User: How does this antibody Fv sit on MazG, a nucleoside triphosphate pyrophosphohydrolase from Pseudomonadota?

Target: MNQIDRLLNIMQRLRDPENGCPWDKEQTFSSIAPYTLEETYEVLDAIARKDFDDLRGELGDLLFQVVFYAQMAHEEGRFDFNDICAAISDKLERRHPHVFWRAFRRE

Starting design: VH: QVQLVQSGAEVKKPGASVKVSCKASGYGILVLKLNWMRQAPGQGLEWMGWIYAFYDSRTYADKFQGRVTFTLDTSISTAYMELSRLRSDDTAVYYCARFPDKMSSRDYWGQGTLVTVSS VL: DVVMTQSPLSLPVTLGQPASISCRSSQSLLDSNGYIDLHWYLQKPGQSPQLLIYLISNRASGVPDRFSGSGSGTDFTLKISRVEAEDVGVYYCMQADKSPVTFGQGTKLEIK

This is the structural model for those sequences.
């Protein structure tokens, strides 16, 4: 079982128009934004305390924020989680040609 | 973790005002929906309202409307509750707190500030 | 305003025995999915309230599994399967689902 697919499916079901959670399906980009900032600080706090069990949980909470945004964007026809992953992957490949672009090294 | 540290105990006369501070450690005050409560001696908890710096918004319980003001100084990560026209029945321990909600299980309470109103 | 009514207000319990505290709301805390901002706190003597249970039935971090919460609509219950000496204090239910936020009157638990 792929755990990221499991998480994406959970998020979709929480916002399902007919059978979802009324609270989750009413949230907007703006209404969840302060939680994104809070979870970021919790990750930094766990790192500073060297508490790696807490860090795993806090990274999950932060990942859930990204998944939440992706679901809402998908509902509006803008992009989805795969598009977010593609955007950062493309950027990283452009920035590291010596790793990913063999022909670049010949010069 | 966030910690909420409140100002020290105060003794006031009827008719005066009191301003209780609540300092959030770390990132704290910007991201917290910060509630204010009080607890009179030997009594239960009473909600006074909340302030949410992220949205620059406030709500006051009807009982305190017109007497209570919530303010912020984000530069020192501190929230304030000011209660005016004090009466003897305003004697209480005052708390600031972040409650759990549907998104977050986090719950933080200040240690409480005793305000005594007496002649 | 939603009035939260706790029962009993005083709860003497023999060490090791179960305890149960009821909280009733004056209005239905309606929720089609189980997400109601109904929480339980313990206030030990001289301390700030501590979260025990959030959203009806979820134990807060560090809270022993002898504590459980349940309920829906207007009726909510906190149960302690075996009372220990450290459980002494005043228990509050609190709802934050409807404005204003309101607390129950408190239940004082004592070891008899």
């Amino acid at each position: 079982m792929n755990q990221i697919d499991r998480l994406l499916n959970i998020m979709q079901r929480l916002r399902d128009p007919e059978n979802g959670c009324p609270w989750d399906k009413e949230q907007t980009f703006s209404s969840i934004a302060p939680y994104t900032l809070e979870e970021t600080y919790e990750v930094l706090d766990a790192i500073a305390r060297k508490d790696f069990d807490d860090l795993r949980g806090e990274l999950g909470d932060l990942l859930f924020q990204v998944v939440f945004y992706a679901q809402m964007a998908h509902e509006e026809g803008r992009f989805d989680f795969n598009d977010i992953c593609a955007a950062i992957s493309d950027k990283l490949e452009r920035r590291h040609p010596h790793v990913f672009w063999r022909a670049f090294r010949r010069e | 973790q966030v910690q909420l540290v409140q100002s020290g105990a105060e003794v006031k006369k009827p008719g005066a005002s009191v301003k209780v501070s609540c300092k959030a450690s770390g990132y704290g005050i910007l991201v917290l929906k910060l509630n204010w409560m009080r607890q009179a001696p030997g009594q239960g908890l009473e909600w006074m309202g909340w302030i949410y710096a992220f949205y620059d918004s406030r709500t006051y319980a009807d009982k305190f409307q017109g007497r209570v003001t919530f303010t912020l100084d984000t530069s020192i990560s501190t929230a304030y509750m000011e209660l005016s026209r004090l009466r003897s029945d305003d004697t209480a321990v005052y708390y600031c707190a972040r409650f759990p909600d549907k998104m977050s299980s986090r719950d933080y309470w200040g240690q409480g500030t005793l305000v005594t109103v007496s002649s | 305003d939603v009035v939260m009514t706790q029962s009993p207000l005083s709860l003497p319990v023999t060490l090791g025995q179960p305890a149960s505290i009821s909280c009733r709301s004056s209005q239905s805390l309606l929720d089609s999915n189980g997400y109601i901002d109904l929480h339980w706190y313990l206030q030990k003597p001289g301390q700030s309230p501590q979260l025990l249970i959030y959203l009806i039935s979820n134990r807060a971090s560090g809270v022993p599994d002898r504590f459980s919460g349940s309920g829906s609509g207007t009726d909510f219950t906190l149960k302690i399967s075996r009372v220990e000496a450290e459980d002494v204090g005043v228990y509050y239910c609190m709802q934050a689902d409807k404005s204003p936020v309101t607390f129950g009157q408190g239940t004082k638990l004592e070891i008899k």

Advisor: All structures and outcomes here are computed rather than measured. Numbering is sequential along each chain, not an antibody scheme.

In this first baseline, heavy-chain Tyr52, Phe54 and Tyr55 gather around target Pro34, while Leu30 and Val31 rest on target Leu37. Heavy-chain Met103 nestles among target Trp23, Ile32, Tyr35 and Phe68. Heavy-chain Tyr27, Arg98, Arg106 and Tyr108 meet an acidic patch. The light chain touches target Cys21 and Pro22.

User: With heavy-chain Y27F, S104V and R106E, does the binder attach better?

Advisor: No, it is predicted to attach less well. Baseline Arg106 forms salt bridges with target Glu39, Glu42, Glu58 and Asp61, so glutamate there may be repelled. Phe27 also lacks the hydroxyl that bonds to target Glu42. No reliable pose emerges to check either idea.

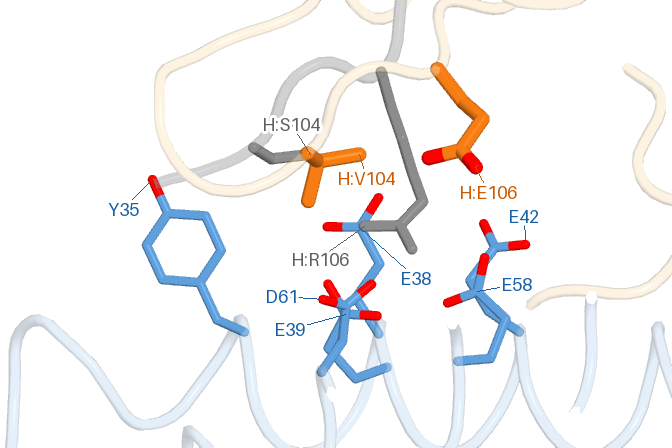
Heavy-chain R106E and S104V near target Tyr35, Glu39, Glu42 and Glu58, with old side chains gray, new ones orange and target residues blue. The close-ups each come from a single predicted structure, whose polar contacts are dashed; the description keeps to bonds found in a majority of the models.

User: Are heavy-chain Y27E, L30K and R98K bad news for binding?

Advisor: Yes, predicted binding is far worse. The original residues contact target Leu37, Glu38, Tyr41 and Glu42. The new placement is uncertain, but an acid beside glutamates and a charge against leucine are plausible liabilities.

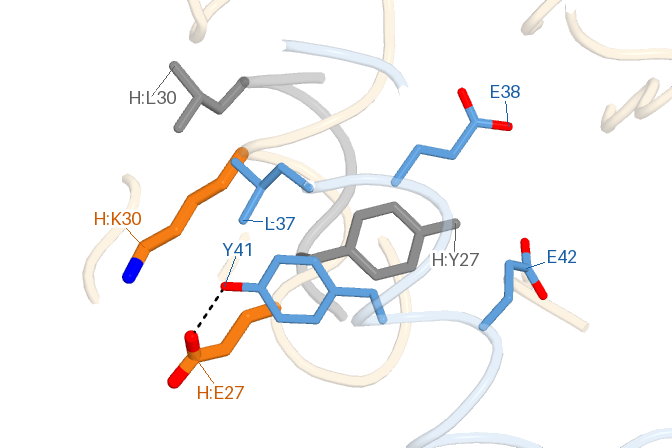
Heavy-chain Y27E and L30K near target Leu37, Glu38, Tyr41 and Glu42.

User: Does light-chain N33M leave binding better or worse than the baseline?

Advisor: Neither; predicted binding is about equal. Asn33 in CDR-L1 lies against target Pro22, and methionine reaches Cys21 too, apparently to little benefit. The baseline stays.

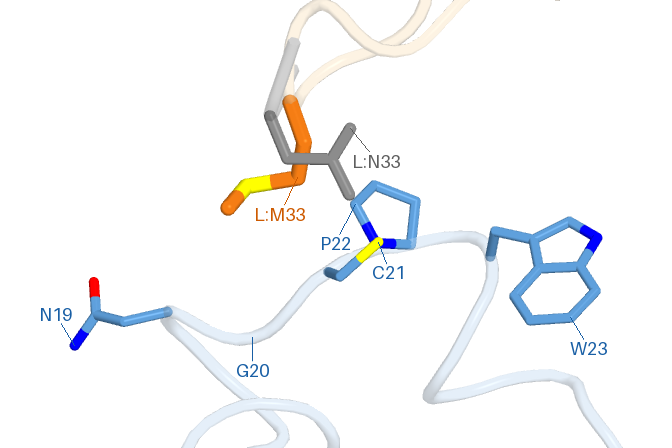
Light-chain N33M near target Cys21, Pro22 and Trp23.

User: How does heavy-chain Y27W change engagement?

Advisor: Modelled engagement is essentially unchanged. Tyr27 in CDR-H1 touches target Glu38 and Tyr41 and hydrogen-bonds to Glu42. Tryptophan keeps only the Tyr41 contact, suggesting that the hydrogen bond is dispensable.

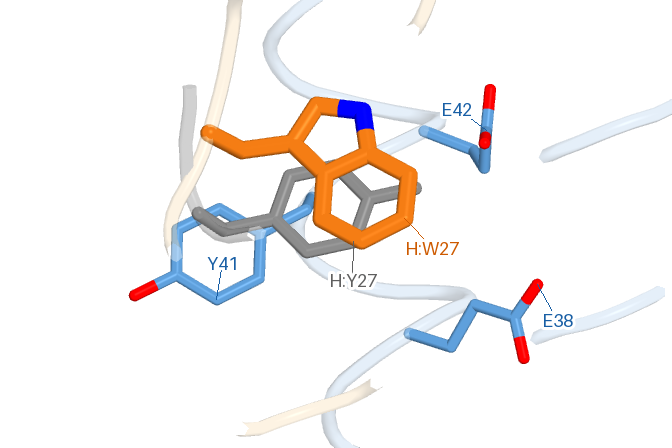
Heavy-chain Y27W near target Glu38, Tyr41 and Glu42.

User: Is heavy-chain Y27L an upgrade or a downgrade?

Advisor: It is a predicted sideways move. Leucine gives up tyrosine's contacts with target Glu38 and Glu42 and only grazes Tyr41, so the aromatic ring also seems to contribute little. The starting design remains the baseline.

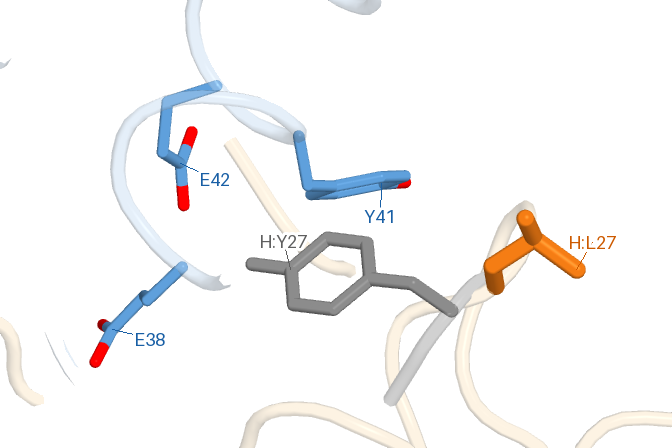
Heavy-chain Y27L near target Glu38, Tyr41 and Glu42.

User: Do heavy-chain Y27W, Y55T and D101F tighten or loosen the modelled complex?

Advisor: They loosen it greatly in the model, leaving no dependable pose. Baseline Tyr55 hydrogen-bonds to the backbone of target Ser30 and Ser31, and Asp101 to target Tyr35. Since Y27W alone is tolerated, suspicion falls on threonine's short reach, phenylalanine's lack of a polar group, or both.

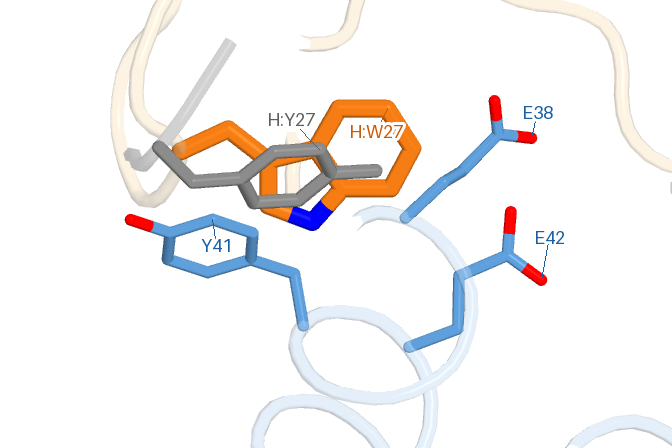
Heavy-chain Y27W beside target Glu38, Tyr41 and Glu42.

User: With heavy-chain V31P and R106K plus light-chain Y35V, does the binder attach better?

Advisor: Yes, it is predicted to attach better, and this design becomes the baseline. Pro31 keeps valine's contacts with target Leu37 and Glu38 and adds Tyr41. Lys106 still touches target Glu42 but retains only the Glu58 salt bridge. Light-chain Val35 meets target Cys21 as tyrosine does. Proline may stiffen CDR-H1 in a useful shape, though no replacement can be credited separately.

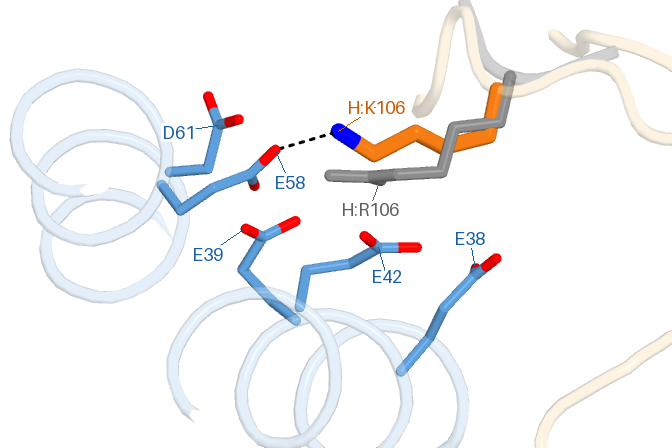
Heavy-chain R106K near target Glu39, Glu42, Glu58 and Asp61.

User: Are heavy-chain L30R and R98T with light-chain N33S bad news?

Advisor: Yes, predicted binding falls sharply. Arg30 only brushes target Leu37, where leucine packs, and Thr98 loses the salt bridge to target Glu38. Light-chain position 33 stays marginal at target Pro22. The losses seem to outweigh new bonds from heavy-chain Lys102 and Ser104 to target Asp24 and Glu38, respectively.

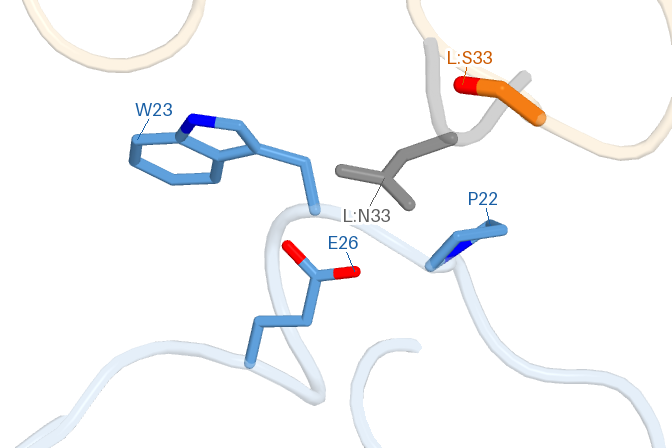
Light-chain N33S near target Pro22, Trp23 and Glu26.

User: Do heavy-chain L30G, P31T and K106R leave binding better or worse?

Advisor: Far worse, by prediction. Gly30 has no side chain to cover target Leu37, whereas Thr31 and Arg106 keep their predecessors' partners. Lost hydrophobic contact and a floppier CDR-H1 could both contribute.

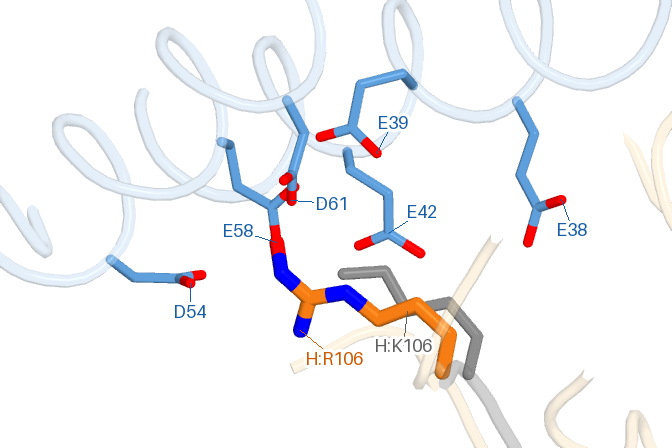
Heavy-chain K106R near target Glu42 and Glu58.

User: How do heavy-chain Y55F, K106G and Y108I change engagement?

Advisor: They weaken predicted engagement. Phe55 still lies on target Pro34 but cannot hydrogen-bond to the Ser30 backbone. Gly106 loses the salt bridge to target Glu58, and Ile108 the hydrogen bond to target Glu42. Each removes a polar link, so their shares are unclear.

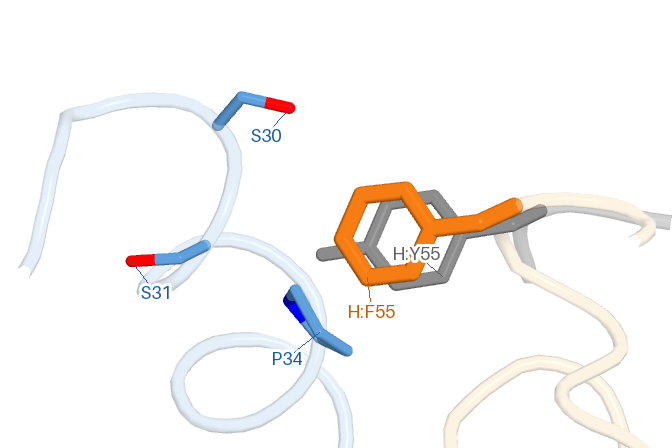
Heavy-chain Y55F near target Ser30, Ser31 and Pro34.

User: Is the design with heavy-chain F54M and Y55W plus light-chain N33E an upgrade or a downgrade?

Advisor: A large predicted downgrade. Met54 keeps phenylalanine's contacts with target Ala33, Pro34 and Leu37. Trp55 trades the backbone hydrogen bond at target Ser30 for packing, and light-chain Glu33 touches target Pro22 more fully. Contact remains extensive, so the precise fit of CDR-H2 may matter more.

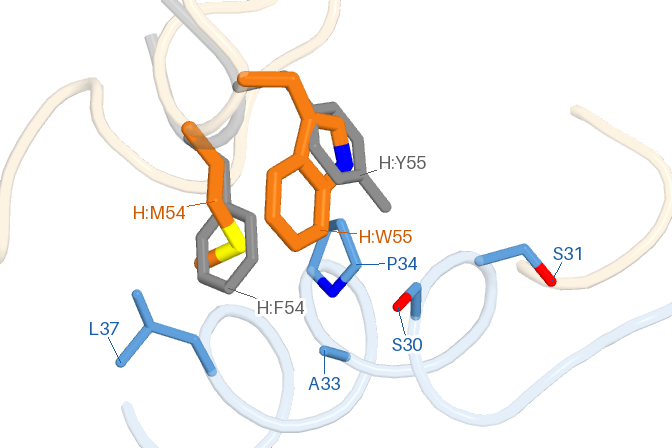
Heavy-chain F54M and Y55W near target Ser30, Ala33, Pro34 and Leu37.

User: Do heavy-chain F54V and Y108L with light-chain N33T tighten or loosen the complex?

Advisor: They loosen the modelled complex greatly, and its geometry is unresolved. Valine may be too small to replace Phe54 against target Ala33, Pro34 and Leu37, and leucine cannot reproduce Tyr108's hydrogen bond to target Glu42. Light-chain Asn33 has little contact to lose.

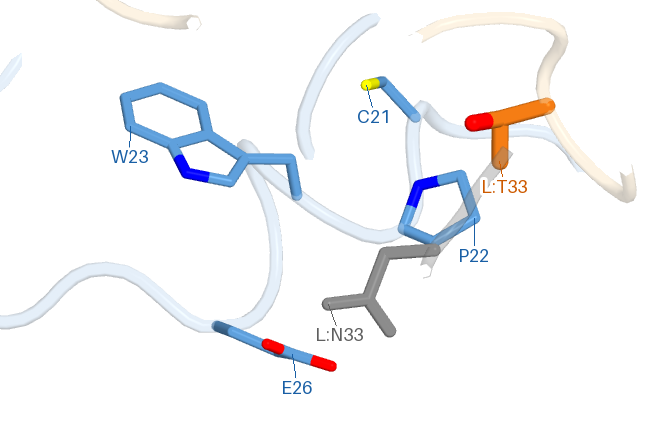
Light-chain N33T, overlaid on the earlier design's pose, near target Cys21, Pro22 and Trp23.

User: With heavy-chain Y27R, does the binder attach better?

Advisor: Yes, predicted attachment improves, and Arg27 joins the baseline. It exchanges tyrosine's hydrogen bonds to target Glu38 and Glu42 for a Glu42 salt bridge while still lying against Tyr41. The heavy-chain Gly28 backbone gains a hydrogen bond to target Tyr41, although heavy-chain Phe54 leaves target Leu37. Since tryptophan and leucine change little in the starting design, positive charge seems more useful here than bulk.

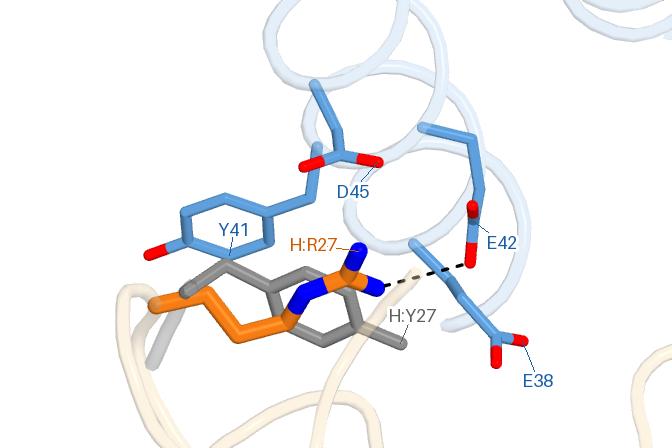
Heavy-chain Y27R near target Glu38, Tyr41, Glu42 and Asp45.

User: Is heavy-chain F54M alone bad news?

Advisor: Yes, predicted binding is far weaker. Methionine keeps the contacts with target Ala33 and Pro34 and adds Leu37, while heavy-chain Leu30 loses its hold there. That exchange hardly explains so large a drop, but a flat ring may fit against proline better than a flexible chain does.

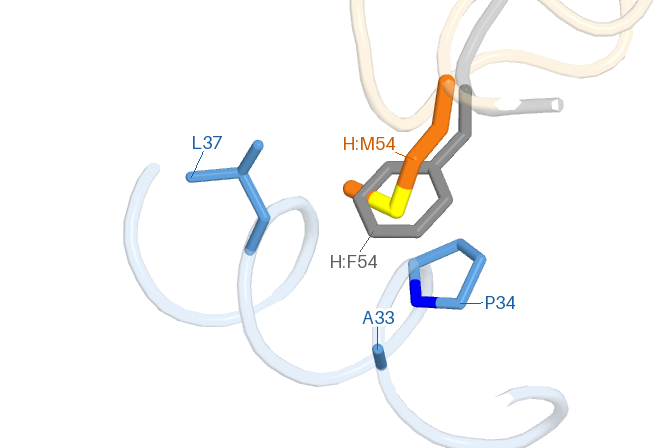
Heavy-chain F54M near target Ala33, Pro34 and Leu37.

User: Does heavy-chain P31L leave binding better or worse?

Advisor: Far worse in the prediction. Leucine keeps target Leu37 and Tyr41 but loses Glu38. Its heavy-chain neighbours lose contacts too: the Arg27 salt bridge, the Gly28 hydrogen bond and the Leu30 packing. Heavy-chain Leu32 newly meets target Pro34, Tyr35 and Glu38, suggesting that the loop settles differently around the bulkier residue.

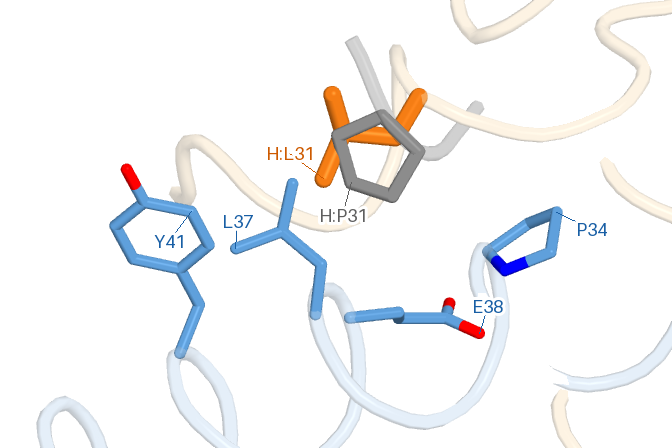
Heavy-chain P31L near target Pro34, Leu37, Glu38 and Tyr41.

User: How does heavy-chain F54L change engagement?

Advisor: It greatly weakens predicted engagement. No trustworthy pose shows what replaces phenylalanine's packing against target Ala33 and Pro34. As with methionine, being hydrophobic appears insufficient.

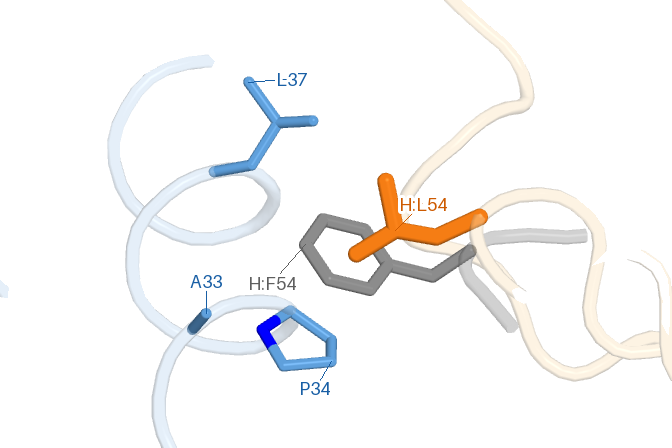
Heavy-chain F54L near target Ala33, Pro34 and Leu37.

User: Which design is best overall?

Advisor: The one carrying heavy-chain Y27R, V31P and R106K with light-chain Y35V. It is predicted to bind far better than the start, with moderate confidence in its interface.

Final design: VH: QVQLVQSGAEVKKPGASVKVSCKASGRGILPLKLNWMRQAPGQGLEWMGWIYAFYDSRTYADKFQGRVTFTLDTSISTAYMELSRLRSDDTAVYYCARFPDKMSSKDYWGQGTLVTVSS VL: DVVMTQSPLSLPVTLGQPASISCRSSQSLLDSNGVIDLHWYLQKPGQSPQLLIYLISNRASGVPDRFSGSGSGTDFTLKISRVEAEDVGVYYCMQADKSPVTFGQGTKLEIK

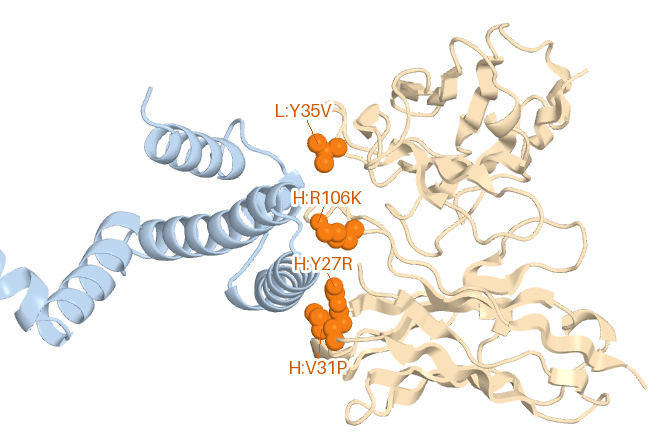
The whole final complex, target pale blue and binder pale orange, with side chains that differ from the start as orange spheres.

User: What does this target want from a binder?

Advisor: The predictions favor close-fitting nonpolar side chains over target Ala33, Pro34 and Leu37, and positive charge toward the glutamates. Single replacements give the clearest support to heavy-chain Phe54 as an aromatic ring, Pro31 as a compact, rigid loop residue, and Arg27 as a partner for target Glu42.

Combined replacements suggest, less firmly, keeping heavy-chain Leu30 hydrophobic, Arg98 and Lys106 basic, and Tyr55, Asp101 and Tyr108 able to hydrogen-bond. Heavy-chain Met103 occupies a largely aromatic pocket but is never varied, and light-chain position 33 seems peripheral.

The predictions argue against acids facing the acidic patch, stripping away polar links, and putting aliphatic substitutes at heavy-chain position 54 or leucine at 31, even where the target remains in contact.